# Shaping a minibinder for an Actinoplanes immunity protein

The target is immunity protein 63 of a polymorphic toxin system from Actinoplanes, or possibly one domain of it.

Target sequence: MKQFRRDAGPGVSAYGLEVLQAEVARLAALIGAEQPAVLGFEPGDSHPYVEIDSDGVYHWKRAAPETDRATPARDDVLYWSFEAVTRAIAGHDDDRQLDLLRTLDPRWAERRAREQA

Starting minibinder, 92 residues: QLKKLSKAEKKKYKKQVAAFFKKAFPPYLKDAQNAKSSADIRKADKKFYKQAIKFFEKNIPDLAKYVKERAPGGTAPPEQLVALIENFFKKA

Predicted structure:
Amino acid sequence: MKQFRRDAGPGVSAYGLEVLQAEVARLAALIGAEQPAVLGFEPGDSHPYVEIDSDGVYHWKRAAPETDRATPARDDVLYWSFEAVTRAIAGHDDDRQLDLLRTLDPRWAERRAREQA
Amino acid sequence: QLKKLSKAEKKKYKKQVAAFFKKAFPPYLKDAQNAKSSADIRKADKKFYKQAIKFFEKNIPDLAKYVKERAPGGTAPPEQLVALIENFFKKA
Repeated sequence: MKQFRRDAGPGVSAYGLEVLQAEVARLAALIGAEQPAVLGFEPGDSHPYVEIDSDGVYHWKRAAPETDRATPARDDVLYWSFEAVTRAIAGHDDDRQLDLLRTLDPRWAERRAREQA
Repeated sequence: QLKKLSKAEKKKYKKQVAAFFKKAFPPYLKDAQNAKSSADIRKADKKFYKQAIKFFEKNIPDLAKYVKERAPGGTAPPEQLVALIENFFKKA
């Protein structure tokens, strides 16, 4: 839980990330996945994780392959996380992946379909 | 271009920001915990952001400007707000 205390700041550092954790857990349950496997909130080797830098930019990270995707948008972090998990569940079945994403958020299924075209 | 703040000013403003979060965050958390969709979370985020910006505009205008310049789409979730607020006081 160190993400809430990145700096010894103005006394607000404890707020915010538990809602993102709860949203990941809620969405993961819809497709039978576990929250930590979808997105971690501390560095690790076995899952993607998220950090927020001092400019408020999210960094979606994974160790293998080494990846750091920067974005100002929480939705991108969630999309990348669930795209990866739904791909793992669906294997090579693109229609199944799109159905899983549609269950989570229809906008993500549309996004994935555009990326595949 | 951020105006320097004295040590006393920072202490005063940090107390005001902490008091704001203590008062405004519990209703936000209740809304987020009761959310049934991602749209409910986004609505709660926007409501909290607007409350925060109004508070900053009244009490710490430079912080309001700093946050608004860095919040794409005119909103930022609370964890993003926290990061921006911490950086504002670090640089000010």

The target's site combines a helical face, bearing Tyr15, Val19, Glu23 and Arg26, with the strands and turn running from Ile52 to Tyr58. Its Arg74 adds a positive charge nearby. Each variant's structure and change in binding are computed, not measured.

## Ala83Gly

With Ala83Gly, the binder is predicted to bind far less tightly than the starting design. Its Ala83, in helix 4, only grazes target Ile52, Asp53, Ser54 and Gly56, yet the glycine candidate has no reliable placement. Losing the methyl group may loosen the helix or leave a small gap. The starting design remains the current lead.

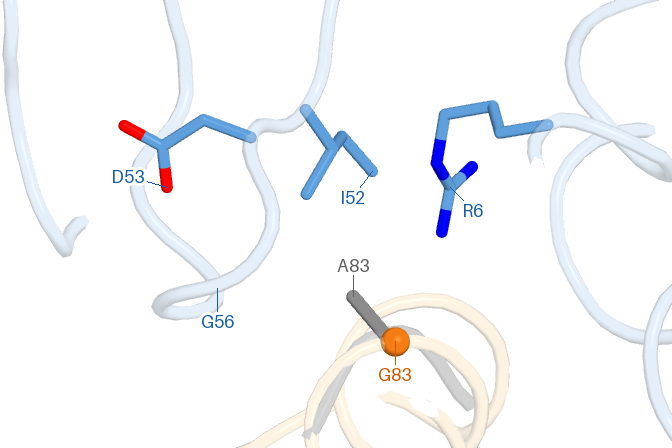
Ala83Gly overlaid on the earlier pose, with the old side chain gray, the new residue orange, and target Arg6, Ile52, Asp53 and Gly56 blue. These views use one predicted model apiece and draw its polar contacts as dashes; a bond that most other predictions lack is treated as absent in the text.

## Ala18Val + Phe21Pro + Glu79Ile

The verdict on Ala18Val + Phe21Pro + Glu79Ile is greatly reduced predicted binding. In the current lead, Phe21 rests on target Val12 and Tyr15, while Glu79 hydrogen-bonds to target Tyr58 and forms a salt bridge with Arg74. Binder Ala18 hardly makes contact.

The candidate has no dependable pose and is dropped. Proline could disrupt helix 1, and isoleucine cannot make glutamate's polar bonds, but no single swap can be blamed.

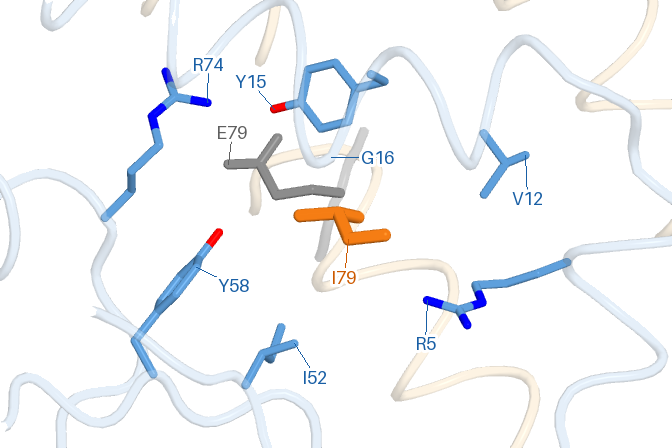
Glu79Ile among target residues including Gly16, Ile52, Tyr58 and Arg74.

## Tyr28Phe + Glu79Trp + Ala83Glu

Once Tyr28Phe + Glu79Trp + Ala83Glu is introduced, the binder is expected to bind far more loosely. No convincing complex emerges, and the current lead stands. Phenylalanine could plausibly preserve Tyr28's packing on target Val19. Tryptophan, however, removes a charge partner of target Arg74, and glutamate at 83 brings bulk and negative charge near target Asp53. These possible costs cannot be separated.

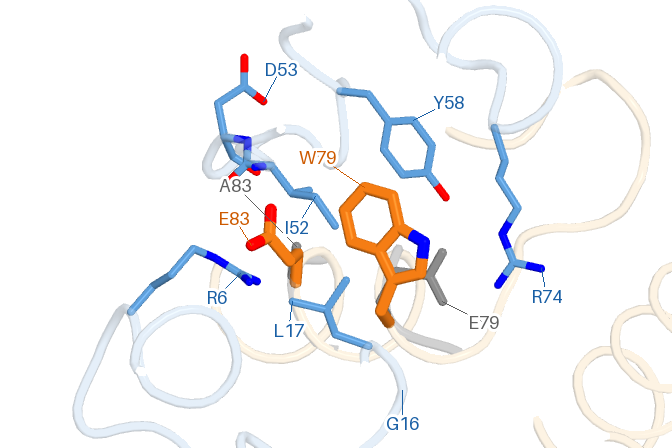
Glu79Trp + Ala83Glu overlaid on the earlier pose, near target Ile52, Asp53, Tyr58 and Arg74.

## Ile41Leu

For Ile41Leu, predicted binding improves greatly relative to the current lead. In binder helix 2, isoleucine only brushes target Val19, Glu23 and Arg74, whereas leucine packs against Val19 and Glu23. Helix 4 gains too: binder Glu79, Gln80 and Val82 meet target Phe4, Tyr58 and Ser13, respectively.

Moving the side chain's branch one carbon outward probably fits this surface better, and leucine also suits helices well. This candidate becomes the current lead.

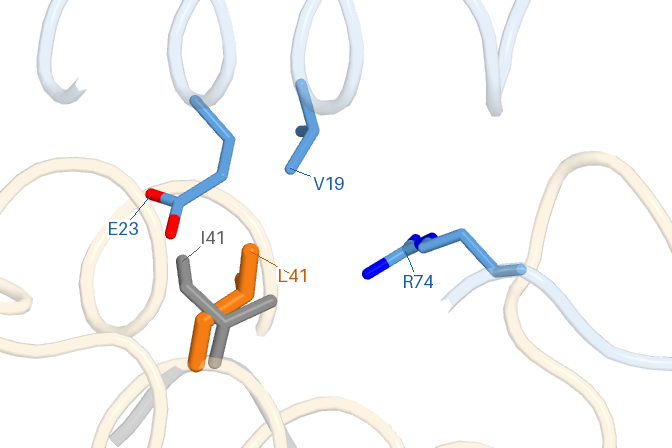
Ile41Leu with target Val19, Glu23 and Arg74.

## Ala35Met

The model estimates that Ala35Met leaves binding about the same. Alanine and methionine both merely skim target Arg26 from a binder loop, so the added length seems to find nothing to hold. The swap is not kept.

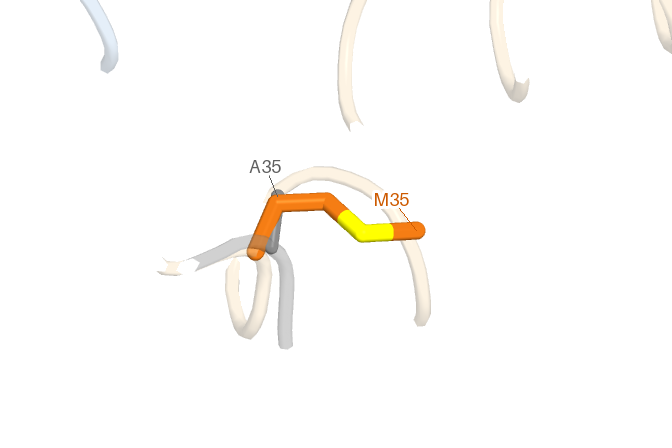
Ala35Met, with no target residue close enough to be drawn.

## Phe25Leu

The takeaway for Phe25Leu is that modelled binding deteriorates. Leucine still contacts target Tyr15 from helix 1, but neighbouring binder Phe21 loses its packing on target Val12 and Tyr15, and binder Glu79 parts from target Phe4. The broad ring may help seat this whole patch. Phe25 stays.

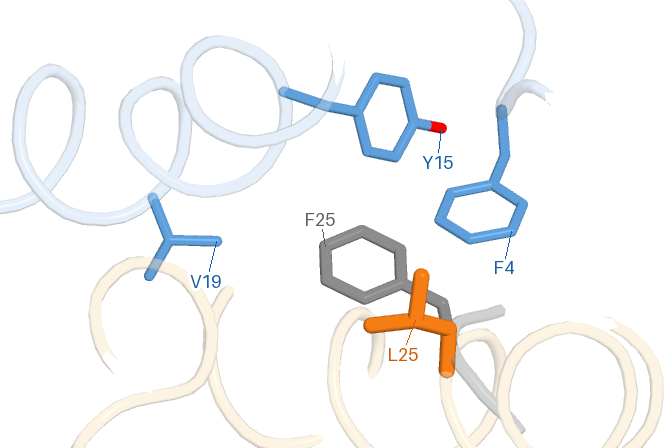
Phe25Leu with target Phe4, Tyr15 and Val19.

## Phe25Lys

With Phe25Lys, the binder is predicted to bind less tightly. Lysine keeps the packing on target Tyr15 and adds a backbone hydrogen bond with it, while binder Glu79 and Glu86 reach target Leu17 and Ala8. These gains do not explain the decline. Taken with the leucine result, it suggests a preference for an aromatic ring, and Phe25 is retained.

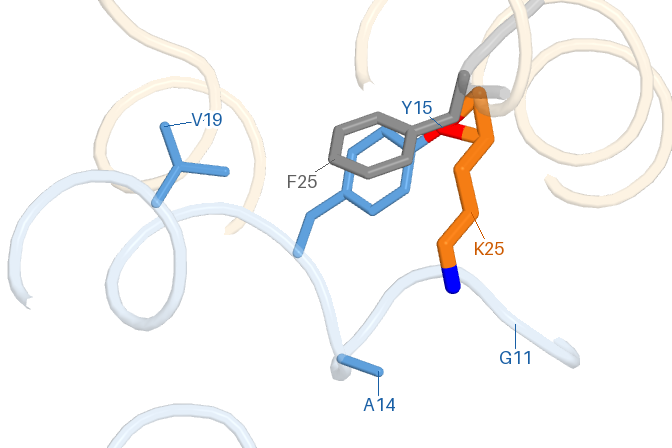
Phe25Lys with target Gly11, Ala14, Tyr15 and Val19.

## Val17Trp

The verdict on Val17Trp is reduced predicted binding. Valine in binder helix 1 lightly touches target Val12. Tryptophan finds no consistent partner, and binder Glu79 loses contact with target Phe4. The large ring may disturb the binder's own packing, and the swap is discarded.

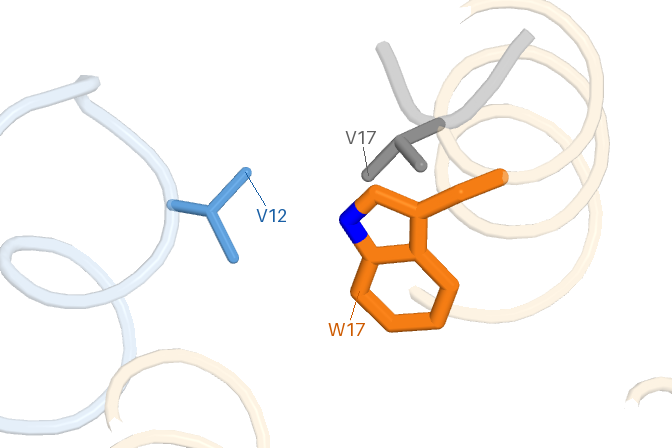
Val17Trp with target Val12.

## Leu29Val

Once Leu29Val is made, the binder is expected to bind much as before. Leucine in helix 1 lies against target Glu18, while the shorter valine just grazes target Val19. The Glu18 contact therefore seems dispensable here. The current lead keeps leucine.

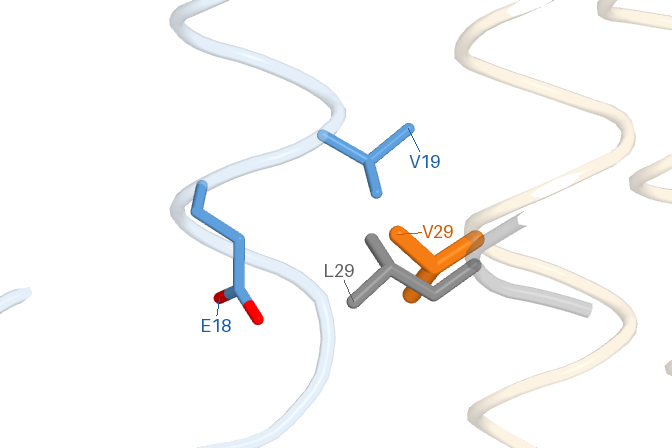
Leu29Val with target Glu18 and Val19.

## Ser38Gly + Pro72Asp + Ala83Leu

For Ser38Gly + Pro72Asp + Ala83Leu, computed binding deteriorates sharply relative to the current lead. Beforehand, binder Ser38 hydrogen-bonds to target Glu23, and the binder's loop residue Pro72 rests on the target's own Pro72.

The candidate cannot be placed with confidence and is dropped. Losing those contacts could contribute, as could crowding leucine against target Ile52 and Asp53, but the combination leaves the cause open.

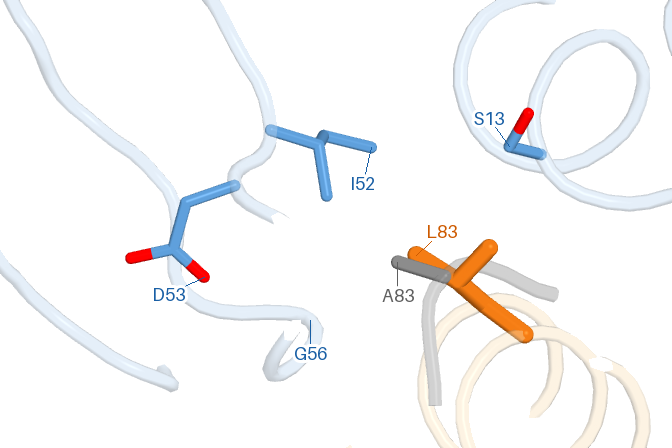
Ala83Leu with target Ser13, Ile52, Asp53 and Gly56.

## Asn87Leu

The model estimates that Asn87Leu greatly diminishes binding. Asparagine in helix 4 sits against target Ser54 and hydrogen-bonds to its backbone, whereas leucine scarcely reaches Ser54 and Asp55. Binder Arg42 also loses a salt bridge with target Asp105, and binder Leu84 leaves target Gly56. This polar turn probably suits an amide better than a hydrocarbon, and Asn87 stays.

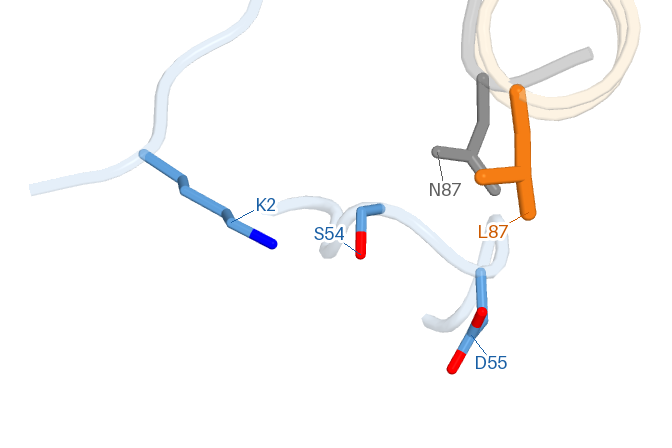
Asn87Leu with target Lys2, Ser54 and Asp55.

## Leu84Tyr

The takeaway for Leu84Tyr is that predicted binding improves. Leucine in helix 4 covers target Asp55 and Gly56, while tyrosine packs only against Asp55. Binder Glu79 and Val82 lose target Phe4 and Ser13, and binder Asn87 loses its hydrogen bond to Ser54, so that bond alone is unlikely to explain asparagine's value.

The contacts do not account for the gain, though tyrosine may suit this polar edge better. The candidate becomes the current lead, carrying Ile41Leu + Leu84Tyr.

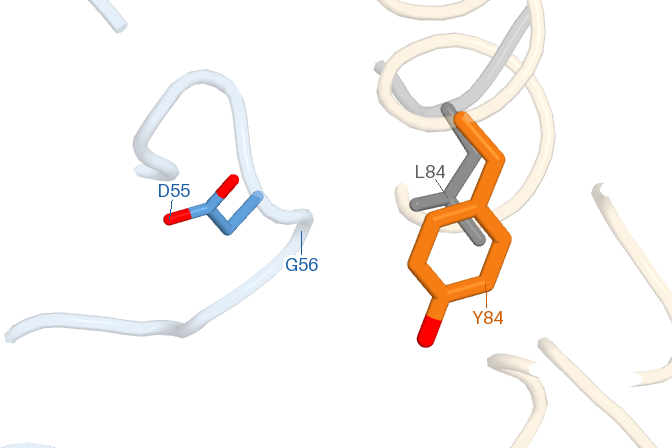
Leu84Tyr with target Asp55 and Gly56.

## Ala32Ile

With Ala32Ile, the modelled binder holds the target less tightly. Both residues contact target Val19 from helix 1. Binder Phe25 now reaches Val19 too, but binder Lys36 loses a backbone hydrogen bond with target Arg26. The extra bulk may fit awkwardly in this pose, and the candidate is set aside.

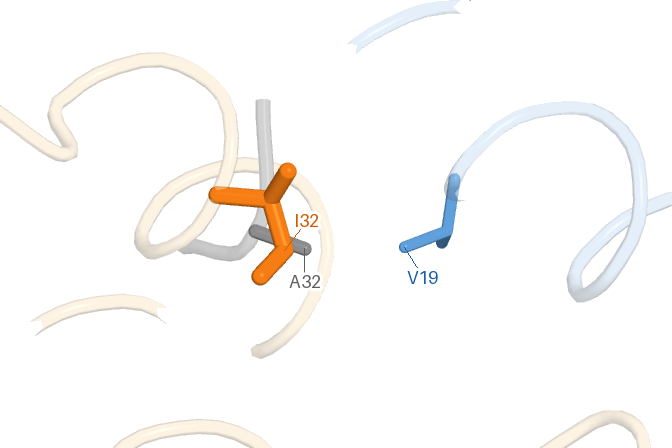
Ala32Ile with target Val19.

## Ser38Ala

The verdict on Ser38Ala is reduced predicted binding. Without its hydroxyl, this helix 2 residue loses the hydrogen bond to target Glu23 and only brushes Glu23, Arg26 and Asp105. Binder Asn87 regains its bond to target Ser54 and binder Glu79 meets target Leu17, apparently without compensating. The current lead is unchanged.

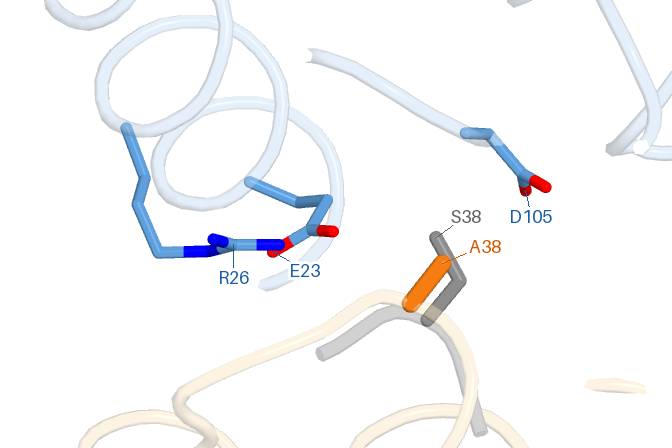
Ser38Ala with target Glu23, Arg26 and Asp105.

## Ala32Ile + Ser38Ala + Glu79Asp

Once Ala32Ile + Ser38Ala + Glu79Asp is introduced, the binder is predicted to bind more tightly, and its pose shifts. Position 32 moves from target Val19 to Ala22 and Glu23. Binder Ala38 gives up serine's bond to Glu23, nestles against target Leu27, Asp105 and Trp108, and forms a backbone-to-backbone hydrogen bond with Leu104.

The shorter Asp79 keeps the hydrogen bond to target Tyr58 and the salt bridge with Arg74, trading packing on Ile52 for Val19 and Leu20. Binder Phe25 spreads onto target Glu18 and Val19, and binder Tyr28 hydrogen-bonds to Glu23. Binder Lys36 loses its bond to target Arg26, and binder Gln80 its packing on Gly56.

Two of these swaps are unfavorable alone, so the shifted pose probably changes what fits at their positions. Glu79Asp is never tried alone and cannot take sole credit. All three enter the current lead.

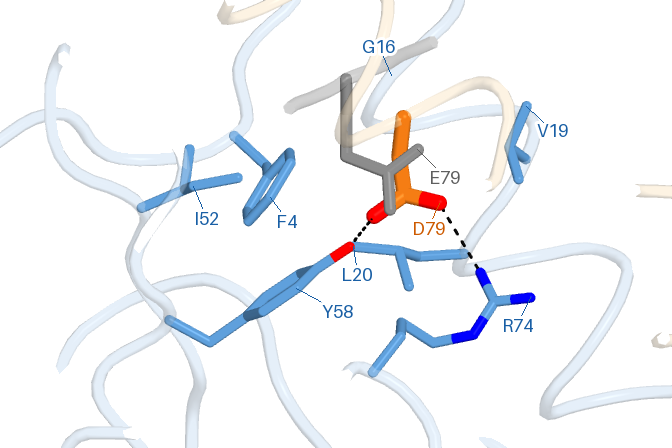
Glu79Asp among target residues including Gly16, Val19, Leu20, Tyr58 and Arg74.

## Ala18Phe

For Ala18Phe, predicted binding stays about level with the current lead. Alanine in helix 1 hardly reaches target Val12 and Tyr15, while phenylalanine lies against Gly11 and Tyr15. Added packing at this edge brings no evident benefit, and the swap is not kept.

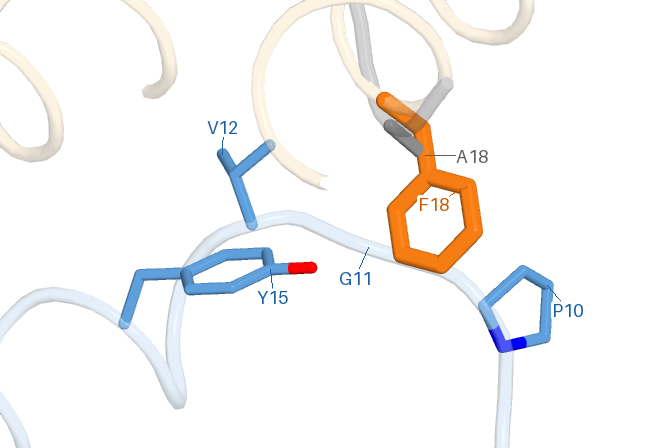
Ala18Phe with target Pro10, Gly11, Val12 and Tyr15.

## What the target wants from a binder

The best design carries Ala32Ile + Ser38Ala + Ile41Leu + Glu79Asp + Leu84Tyr. It is predicted to bind far better than the start, with a confidently modelled interface.

Final sequence: QLKKLSKAEKKKYKKQVAAFFKKAFPPYLKDIQNAKSAADLRKADKKFYKQAIKFFEKNIPDLAKYVKERAPGGTAPPDQLVAYIENFFKKA

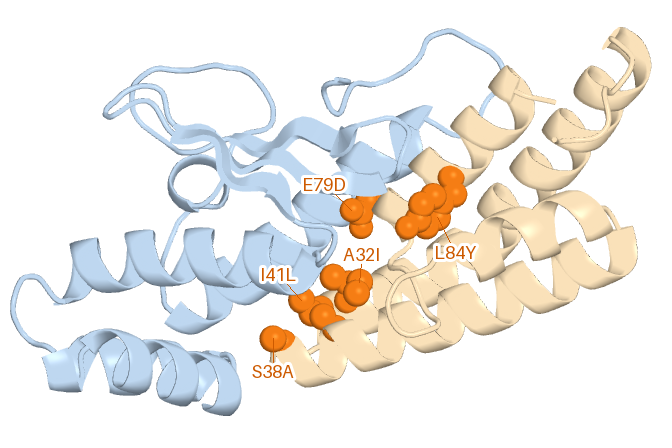
The final complex, with the target pale blue, the binder pale orange, and side chains that differ from the start as orange spheres.

Along the target's helical face, the predictions favor closely fitted nonpolar side chains. Binder Phe21 and Phe25 lay aromatic rings against target Tyr15, and leucine is preferred to isoleucine at 41, beside target Glu23. Binder Ile32 and Ala38 are favored as a set with Asp79, although neither helps alone.

On binder helix 4, the favored designs keep an acid at 79 to engage target Tyr58 and Arg74, a small alanine at 83 against Ile52, tyrosine at 84 over Asp55, and asparagine at 87 beside Ser54.

The predictions argue against glycine at binder position 83, leucine at 87, leucine or lysine at 25, and tryptophan at 17. Nonpolar residues at 79 and larger ones at 83 also look risky, though that evidence comes only from combined swaps.